# An antibody Fv against an acidic face of a DUF952 protein

Starting design: VH: EVQLVESGGGLVKPGGSLRLSCAASGFTFDDYRMSWVRQTPEKRLEWVATIRPKTGTTYFPDSVQGRFTISRDNAKNSLYLQMNSLRAEDTAVYYCAREQRTRFLPGMDSWGQGTTVTVSS VL: DIVMTQTPLSLSVTPGQPASISCKSSQSLLVGKRLNRLNWYLQKPGQSPQLLIYLASNRFSGVPDRFSGSGSGTDFTLKISRVEAEDVGVYYCLQGYKYPLTFGGGTKVEIK

Its target, a DUF952 domain-containing protein from Halobacteria: MAYIAHILAPADWETFEQTEEYRPASLDEQGFVHCSKLGQIVVVADVAHAHRDEWVLLLLDESRLEAPVRYETNEDGGSSFPHVYGPLTLDAVVDSFDFERDQTGFRLPEGLLNYESVR

Predicted complex (target, then binder):
């Protein structure tokens, strides 16, 4: 069982909870939702999410996603990132966390430590 | 073990001010929203304020908006409530509470023992 | 603001008998198809409130299985299958749907 993560604005999470489906702009523009492995969360947040201080972090069970997941690399052939080729569905969300930046940057929430890798 | 210990309650005249403190231990303080909840003499529970873990964004009901300020010092694991322009209806036991934000949204999962504020002529 | 109405205001229960407490909200607490943002708390005499039930039906850690929560939308119920002496106190519901957070007025449970 593999867990992957997604970072989104609080308002988008509110909408996702109500509609049970999440369709970010990247899905229309690039064909997939950007996700990360658990070890990639902080780096991704510091690079791509530092323009705001308040986010929501979602923990997803990859096996519960309806859309295909592909692990794809950037142009330089570095680490692969999970890309979800379709909307996220609420039944794949295992947990959600306040995810906030302070002067030292982002840090993983304490509650994430309750989740073990099964593989 | 989560521990929350409030202090700073007392007797104050209408229009006065008080500052409440809450010392937290047993958890990663800056991962949680923190709240103040008060219990009136009639035993009603009223939410009073919430502050976000790191950004310090705050939330208040209309009854205290503009009169109360919530703050936190994450280096000291401490939560504060500054109460100004106090009124008789502010008389209550004030509880510090940790607000759970994982997969169940706003609710207090740990409470202190409370500190009593009495506003009386 | 979401108004939370609890009934009854008090209960006197013979030990070992069931008890049932109602909480009604002025608007739906349901998020999506199944997440009801309703919590139940017990305040025992001389103590601070403690969490019993979250998301309408889930028992918090350490809560005995004689406590159960049910309901959806605007109507919620807390049941105690067999009331024990340690269950005496005031029970409150709380909506966690949106700020301002609001509590029900409380239900006092006593042993007769």
């Amino acid at each position: 069982m593999a867990y992957i993560a997604h970072i989104l604005a609080p308002a988008d999470w509110e909408t996702f909870e109500q509609t049970e489906e999440y369709r970010p702009a990247s899905l229309d523009e690039q064909g997939f939702v950007h996700c990360s492995k658990l070890g990639q969360i902080v780096v991704v947040a510091d690079v791509a999410h530092a323009h705001r201080d308040e986010w929501v972090l979602l923990l997803l069970d990859e096996s519960r996603l309806e859309a295909p997941v592909r692990y794809e690399t950037n142009e330089d052939g570095g680490s692969s990132f999970p890309h979800v080729y379709g909307p996220l569905t609420l039944d794949a969300v295992v947990d959600s966390f306040d995810f906030e930046r302070d002067q030292t940057g982002f840090r993983l929430p304490e509650g994430l430590l309750n989740y073990e890798s099964v593989r | 073990e989560v521990q929350l210990v409030e202090s700073g309650g007392g007797l104050v005249k209408p229009g006065g001010s008080l500052r409440l403190s809450c010392a937290a231990s047993g958890f990663t303080f800056d991962d949680y929203r923190m709240s103040w909840v008060r219990q009136t003499p009639e035993k009603r529970l009223e939410w009073v304020a919430t502050i976000r873990p790191k950004t310090g964004t705050t939330y208040f009901p209309d009854s205290v908006q503009g009169r109360f300020t919530i703050s936190r010092d994450n280096a000291k694991n401490s939560l504060y409530l500054q109460m100004n322009s106090l009124r008789a209806e502010d008389t209550a036991v004030y509880y510090c509470a940790r607000e759970q934000r994982t997969r169940f949204l706003p609710g207090m999962d740990s409470w202190g023992q409370g500190t009593t504020v009495t506003v009386s002529s | 603001d979401i108004v939370m109405t609890q009934t009854p205001l008090s209960l006197s229960v013979t030990p070992g008998q069931p008890a049932s407490i109602s909480c009604k909200s002025s608007q739906s607490l349901l998020v999506g198809k199944r997440l009801n943002r309703l919590n139940w708390y017990l305040q025992k005499p001389g103590q601070s409130p403690q969490l019993l039930i979250y998301l309408a039906s889930n028992r918090f850690s350490g809560v005995p299985d004689r406590f159960s929560g049910s309901g959806s939308g605007t109507d919620f119920t807390l049941k105690i299958s067999r009331v024990e002496a340690e269950d005496v106190g005031v029970y409150y519901c709380l909506q966690g749907y949106k700020y301002p957070l609001t509590f029900g007025g409380g239900t006092k449970v006593e042993i007769k």

All structures and binding outcomes here come from computation, not from experiment. Numbering runs sequentially along each chain.

The Fv sits on a surface rich in carboxylates. VH CDR-H2 meets target E54 and E100, while CDR-H1 reaches D98, R107 and E110. CDR-H3 touches target V94 and D95, and VL contacts E17, Q18 and E20.

## CDR-H2 and the neighboring loops

What happens with VH D31Y+T55H? D31 hydrogen-bonds to the target's E110 backbone, and T55 nestles against target D53, E54 and E100. Predicted affinity falls sharply, and no reliable pose emerges. Either ring might crowd its site.

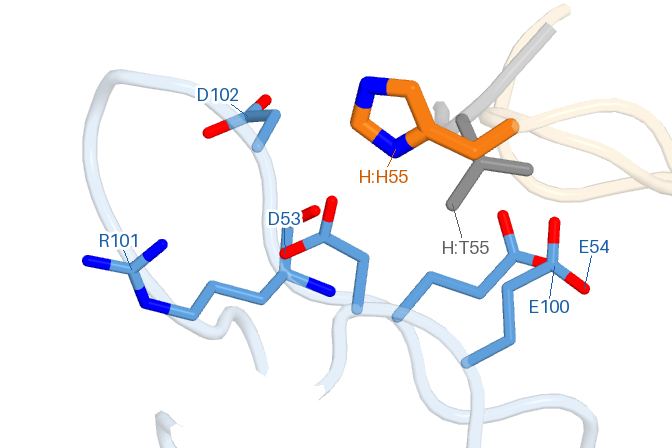
VH T55H near target D53, E54 and E100, with the old side chain gray, the new one orange and target residues blue. The close-ups each come from a single predicted structure, whose polar contacts are dashed; the text goes by what most predictions agree on, which may be fewer bonds.

How does VH K54L+R101M fare? K54 lies against target E100 and D102, near the like-charged R107, while R101 grazes D98. Predicted affinity holds about level. L54 keeps the backbone hydrogen bond to E100 and rests against R107, and M101 makes no lasting contact. Neither positive charge appears essential.

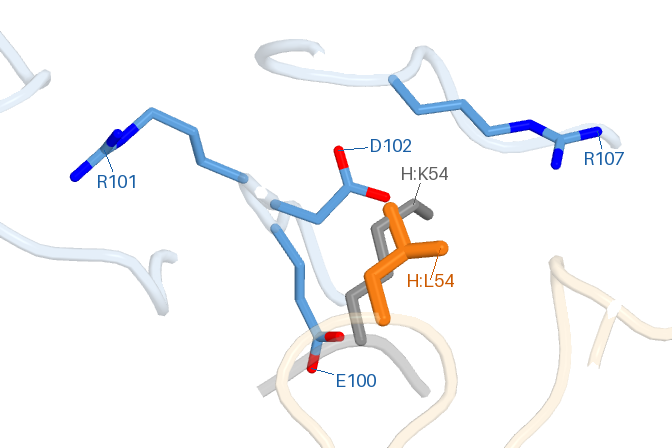
VH K54L beside target E100, D102 and R107.

What about VH K54R+T57V, where K54 contacts target E100 and D102, and T57 hydrogen-bonds to E54? This mutant is predicted to bind more weakly, and its placement is uncertain. Valine lacks threonine's hydroxyl, a plausible cost, though the pair cannot isolate it.

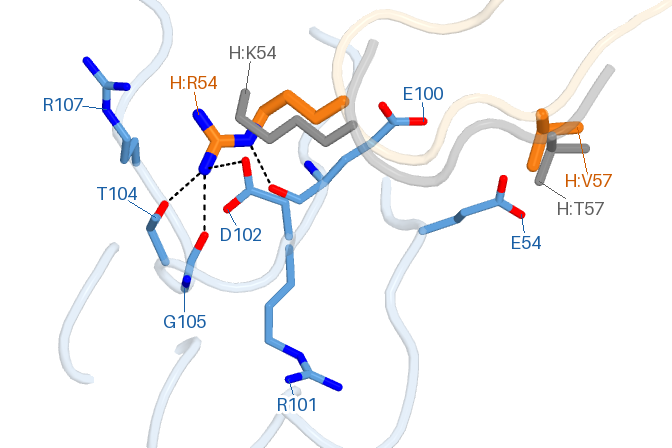
VH K54R+T57V with target E54, E100, D102 and R107.

VH P53 rests against target E100, so what does P53R do? It is predicted to diminish binding greatly, leaving no dependable pose. Proline probably shapes this turn in a way that an attractive charge cannot replace.

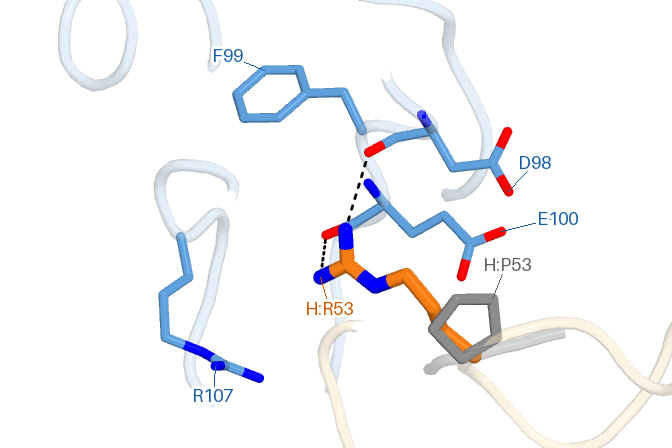
VH P53R near target D98, F99 and E100.

And VH P53N+T55R, which changes that proline and the threonine hydrogen-bonded to target E54? Predicted affinity again falls steeply, with no clear docking position. A looser turn, a bulkier residue at 55, or both could be responsible.

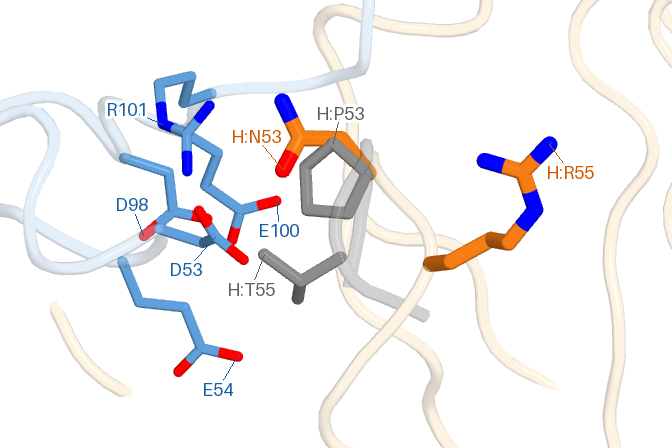
VH P53N+T55R laid onto the earlier design's pose, near target D53, E54 and E100.

VH R52 forms salt bridges with target E54 and E100, whereas VH L105 has no regular partner. What follows from R52N+L105Y? The mutant is predicted to bind far more weakly and cannot be placed reliably. Short, neutral asparagine is the likelier cause, although tyrosine may contribute. The starting design remains the best design so far.

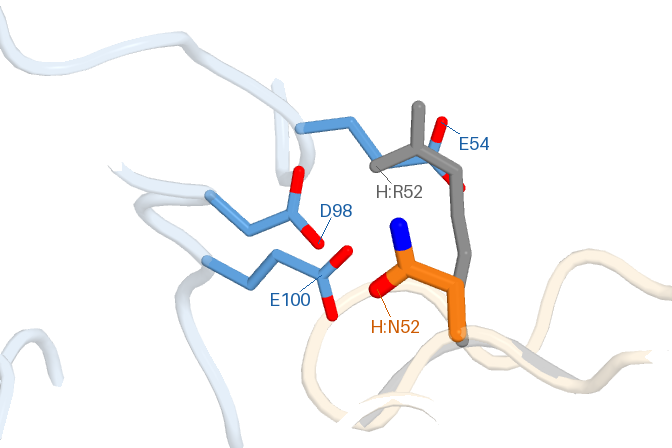
VH R52N laid onto the earlier design's pose, beside target E54, D98 and E100.

## The edges of the site, from R107 to E17

What if VH K54R comes with VL R34T? K54 touches target E100 and D102, while R34 only brushes E20 and D91. Predicted affinity rises, making this the best design so far. R54 forms a salt bridge with target D102, and T34 makes no persistent contact. Elsewhere, VH D31 pairs with target R107, and VH R103 reaches W13 and E17. Arginine's broad charged tip may suit D102, but the mutations share the credit. T57V now looks the likelier reason for the earlier loss with K54R.

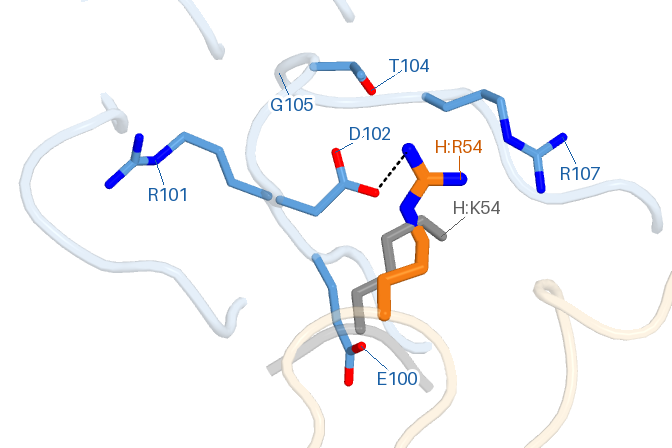
VH K54R among target E100, D102, T104, G105 and R107.

From this new base, what does VH D30S+T55R do? D30 pairs with target R107, and T55 fits against D53, E54 and E100. Predicted affinity drops far, and the pose is unresolved. Suspicion falls on T55R, since every mutant enlarging position 55 has fared badly, though always with a second mutation.

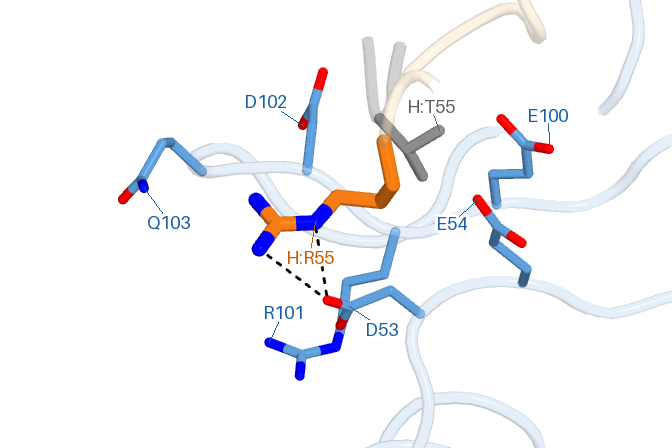
VH T55R near target D53, E54 and E100.

VL V31 leans on target E17, and VL G32 hydrogen-bonds to it backbone to backbone. How does V31L+G32M compare? It is predicted to bind much more weakly, without a trustworthy pose. Extra bulk or the loss of glycine's flexibility may prevent that close approach.

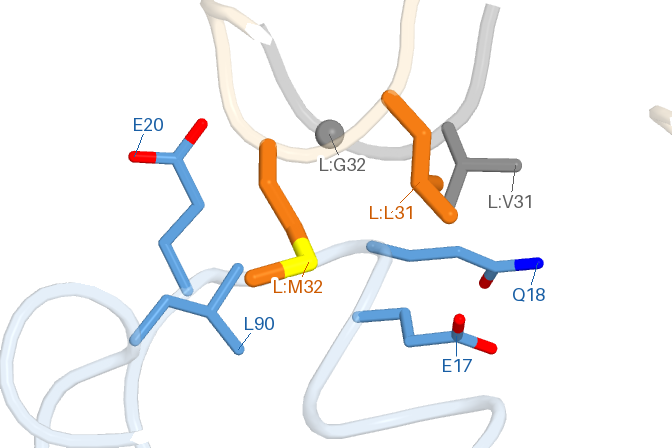
VL V31L+G32M near target E17, Q18 and E20.

VH D31 pairs with target R107 and bonds to the backbone of E110, despite sharing E110's charge. What does reversing its charge with D31K bring? Predicted affinity falls heavily, and no convincing complex forms. Lysine could attract E110 but repel R107, and, like the earlier tyrosine, it may fit poorly where aspartate's short side chain sat.

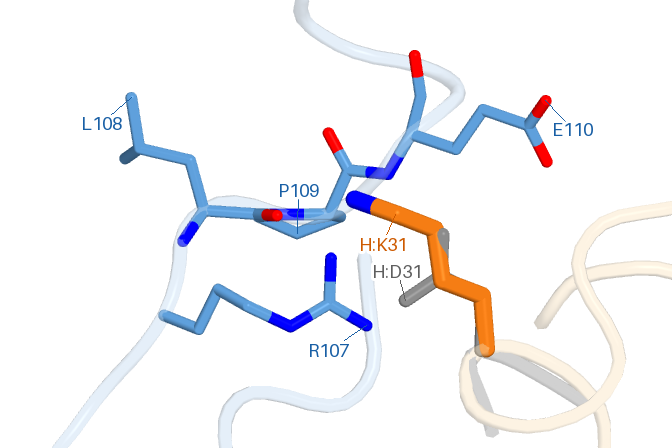
VH D31K laid onto the earlier design's pose, beside target R107, P109 and E110.

What about VH R54Y, replacing the arginine paired with target D102? This mutation is predicted to diminish binding. Tyrosine keeps the packing and hydrogen-bonds to target R107, but the D102 salt bridge disappears, as does the one between VH D31 and R107. Those charge pairs seem helpful, even though the earlier leucine mutant matched the lysine-bearing start.

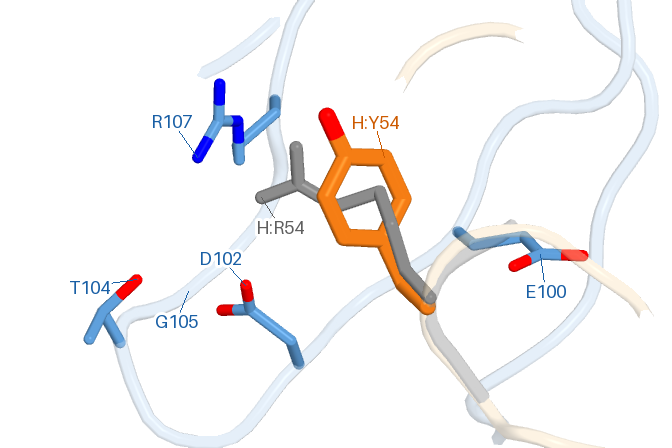
VH R54Y with target E100, D102 and R107.

## Around the target's acidic strands

VH R101 only skims target S96 and D98, so what comes of R101H? The mutant is predicted to bind more tightly and becomes the best design so far. Histidine skims the same residues, so the contacts do not explain the gain.

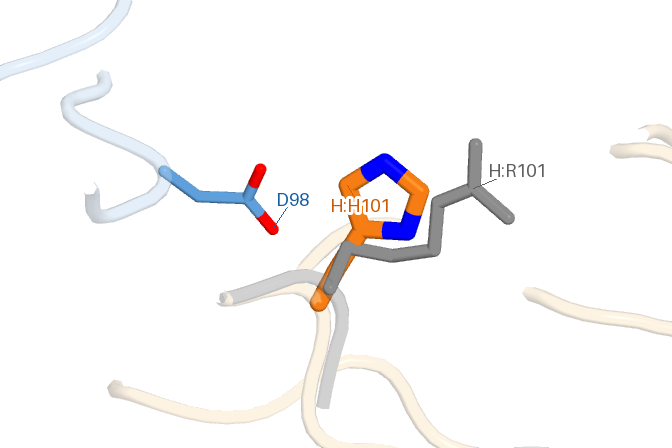
VH R101H near target D98.

How does VH T55S compare, given that T55 packs against target D53, E54 and E100 and hydrogen-bonds to the last two? Predicted affinity is essentially unchanged, and threonine stays. Serine preserves those hydrogen bonds with less packing, while VL Y97 loses its bond to target Q18. A small hydroxyl side chain seems sufficient.

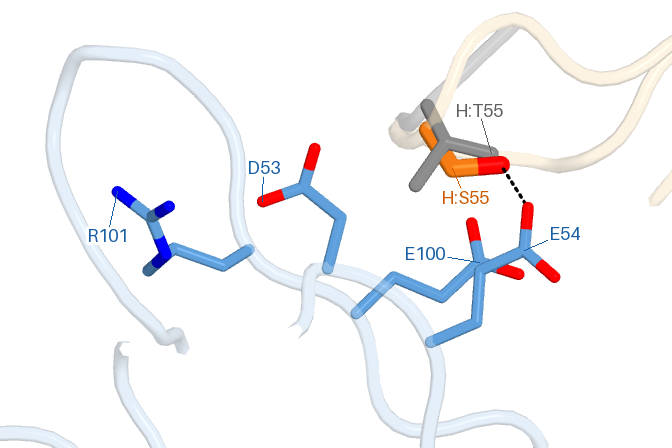
VH T55S beside target D53, E54 and E100.

VH R52 now forms salt bridges with target E54, D98 and E100. What does R52H do there? Predicted affinity plunges, and no secure pose is found. Shorter and mostly uncharged, histidine probably cannot span this acidic cluster.

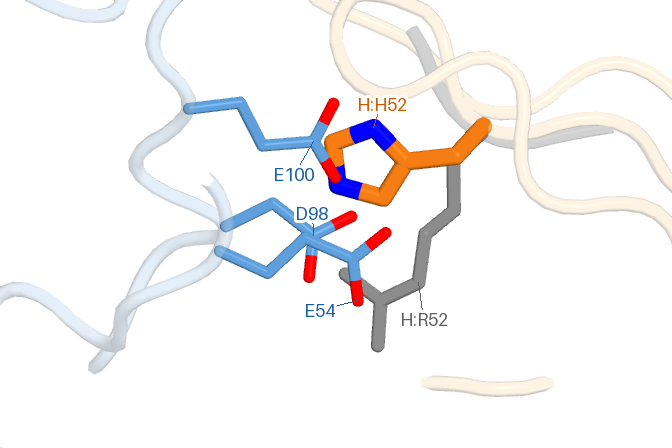
VH R52H laid onto the earlier design's pose, among target E54, D98 and E100.

What results from VH D30T with VL A56V? D30 pairs with target R107, while A56 in CDR-L2 has no steady partner. The combination is predicted to boost binding and becomes the best design so far. Neither new residue holds a target contact, leaving the gain unexplained and its source unclear. The D30 salt bridge appears dispensable, which further implicates T55R in the D30S+T55R result.

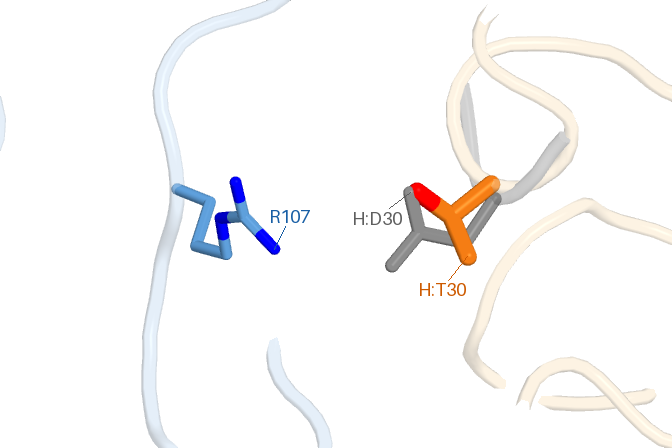
VH D30T near target R107.

And VH R52V, which puts a small hydrophobic residue in place of the arginine linking target E54, D98 and E100? The mutant is predicted to bind far more weakly. Valine touches only E100, and a new hydrogen bond from VH T55 to E100 does not compensate. As with asparagine and histidine, the missing salt bridges are the likely cause.

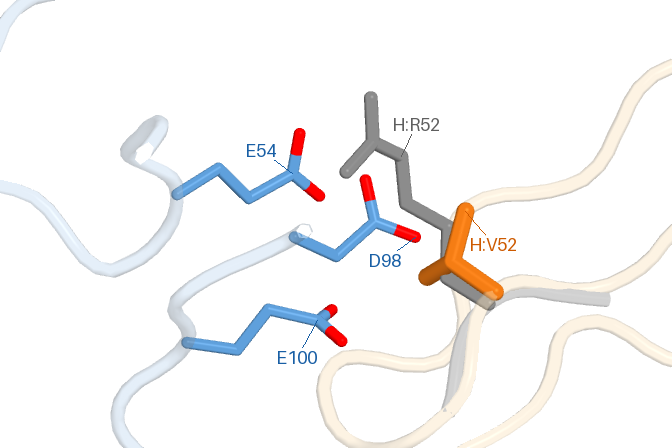
VH R52V with target E54, D98 and E100.

## What this target wants from a binder

The best design overall carries VH D30T+K54R+R101H and VL R34T+A56V. It is predicted to bind far more tightly than the start, with moderate confidence in the modelled interface.

Its sequence: VH: EVQLVESGGGLVKPGGSLRLSCAASGFTFTDYRMSWVRQTPEKRLEWVATIRPRTGTTYFPDSVQGRFTISRDNAKNSLYLQMNSLRAEDTAVYYCAREQHTRFLPGMDSWGQGTTVTVSS VL: DIVMTQTPLSLSVTPGQPASISCKSSQSLLVGKTLNRLNWYLQKPGQSPQLLIYLVSNRFSGVPDRFSGSGSGTDFTLKISRVEAEDVGVYYCLQGYKYPLTFGGGTKVEIK

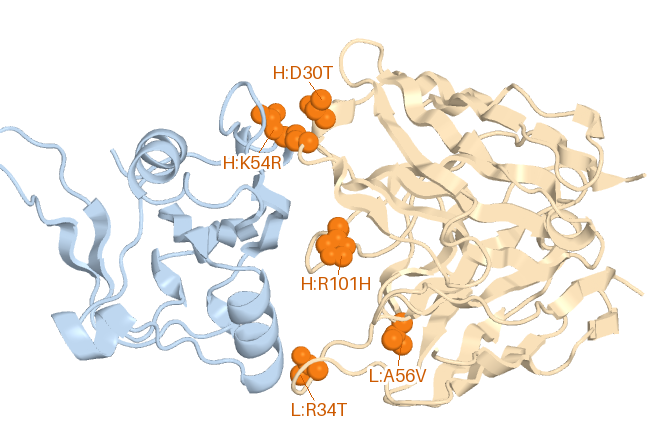
The whole final complex, with the target pale blue, the binder pale orange and side chains that differ from the start as orange spheres.

The predictions favor long, positive side chains with well-placed acidic partners: VH R52 amid target E54, D98 and E100, and probably VH R54 beside D102. Around them, they favor proline at VH 53, threonine or serine at 55, aspartate at 31 and, less certainly, a hydroxyl at 57. In VL, V31 and G32 seem best kept small.

The final model also pairs VH R33 with target D98, and VH R103 and VL R37 with E17, while VH F104 covers V94 and D95. These positions went untested.

The predictions argue against shortening VH R52, enlarging VH 55 or the VL 31–32 turn, and adding positive charge simply because the target is acidic. Both VH P53R and D31K lower predicted affinity, while replacing the peripheral VH R101 with histidine raises it.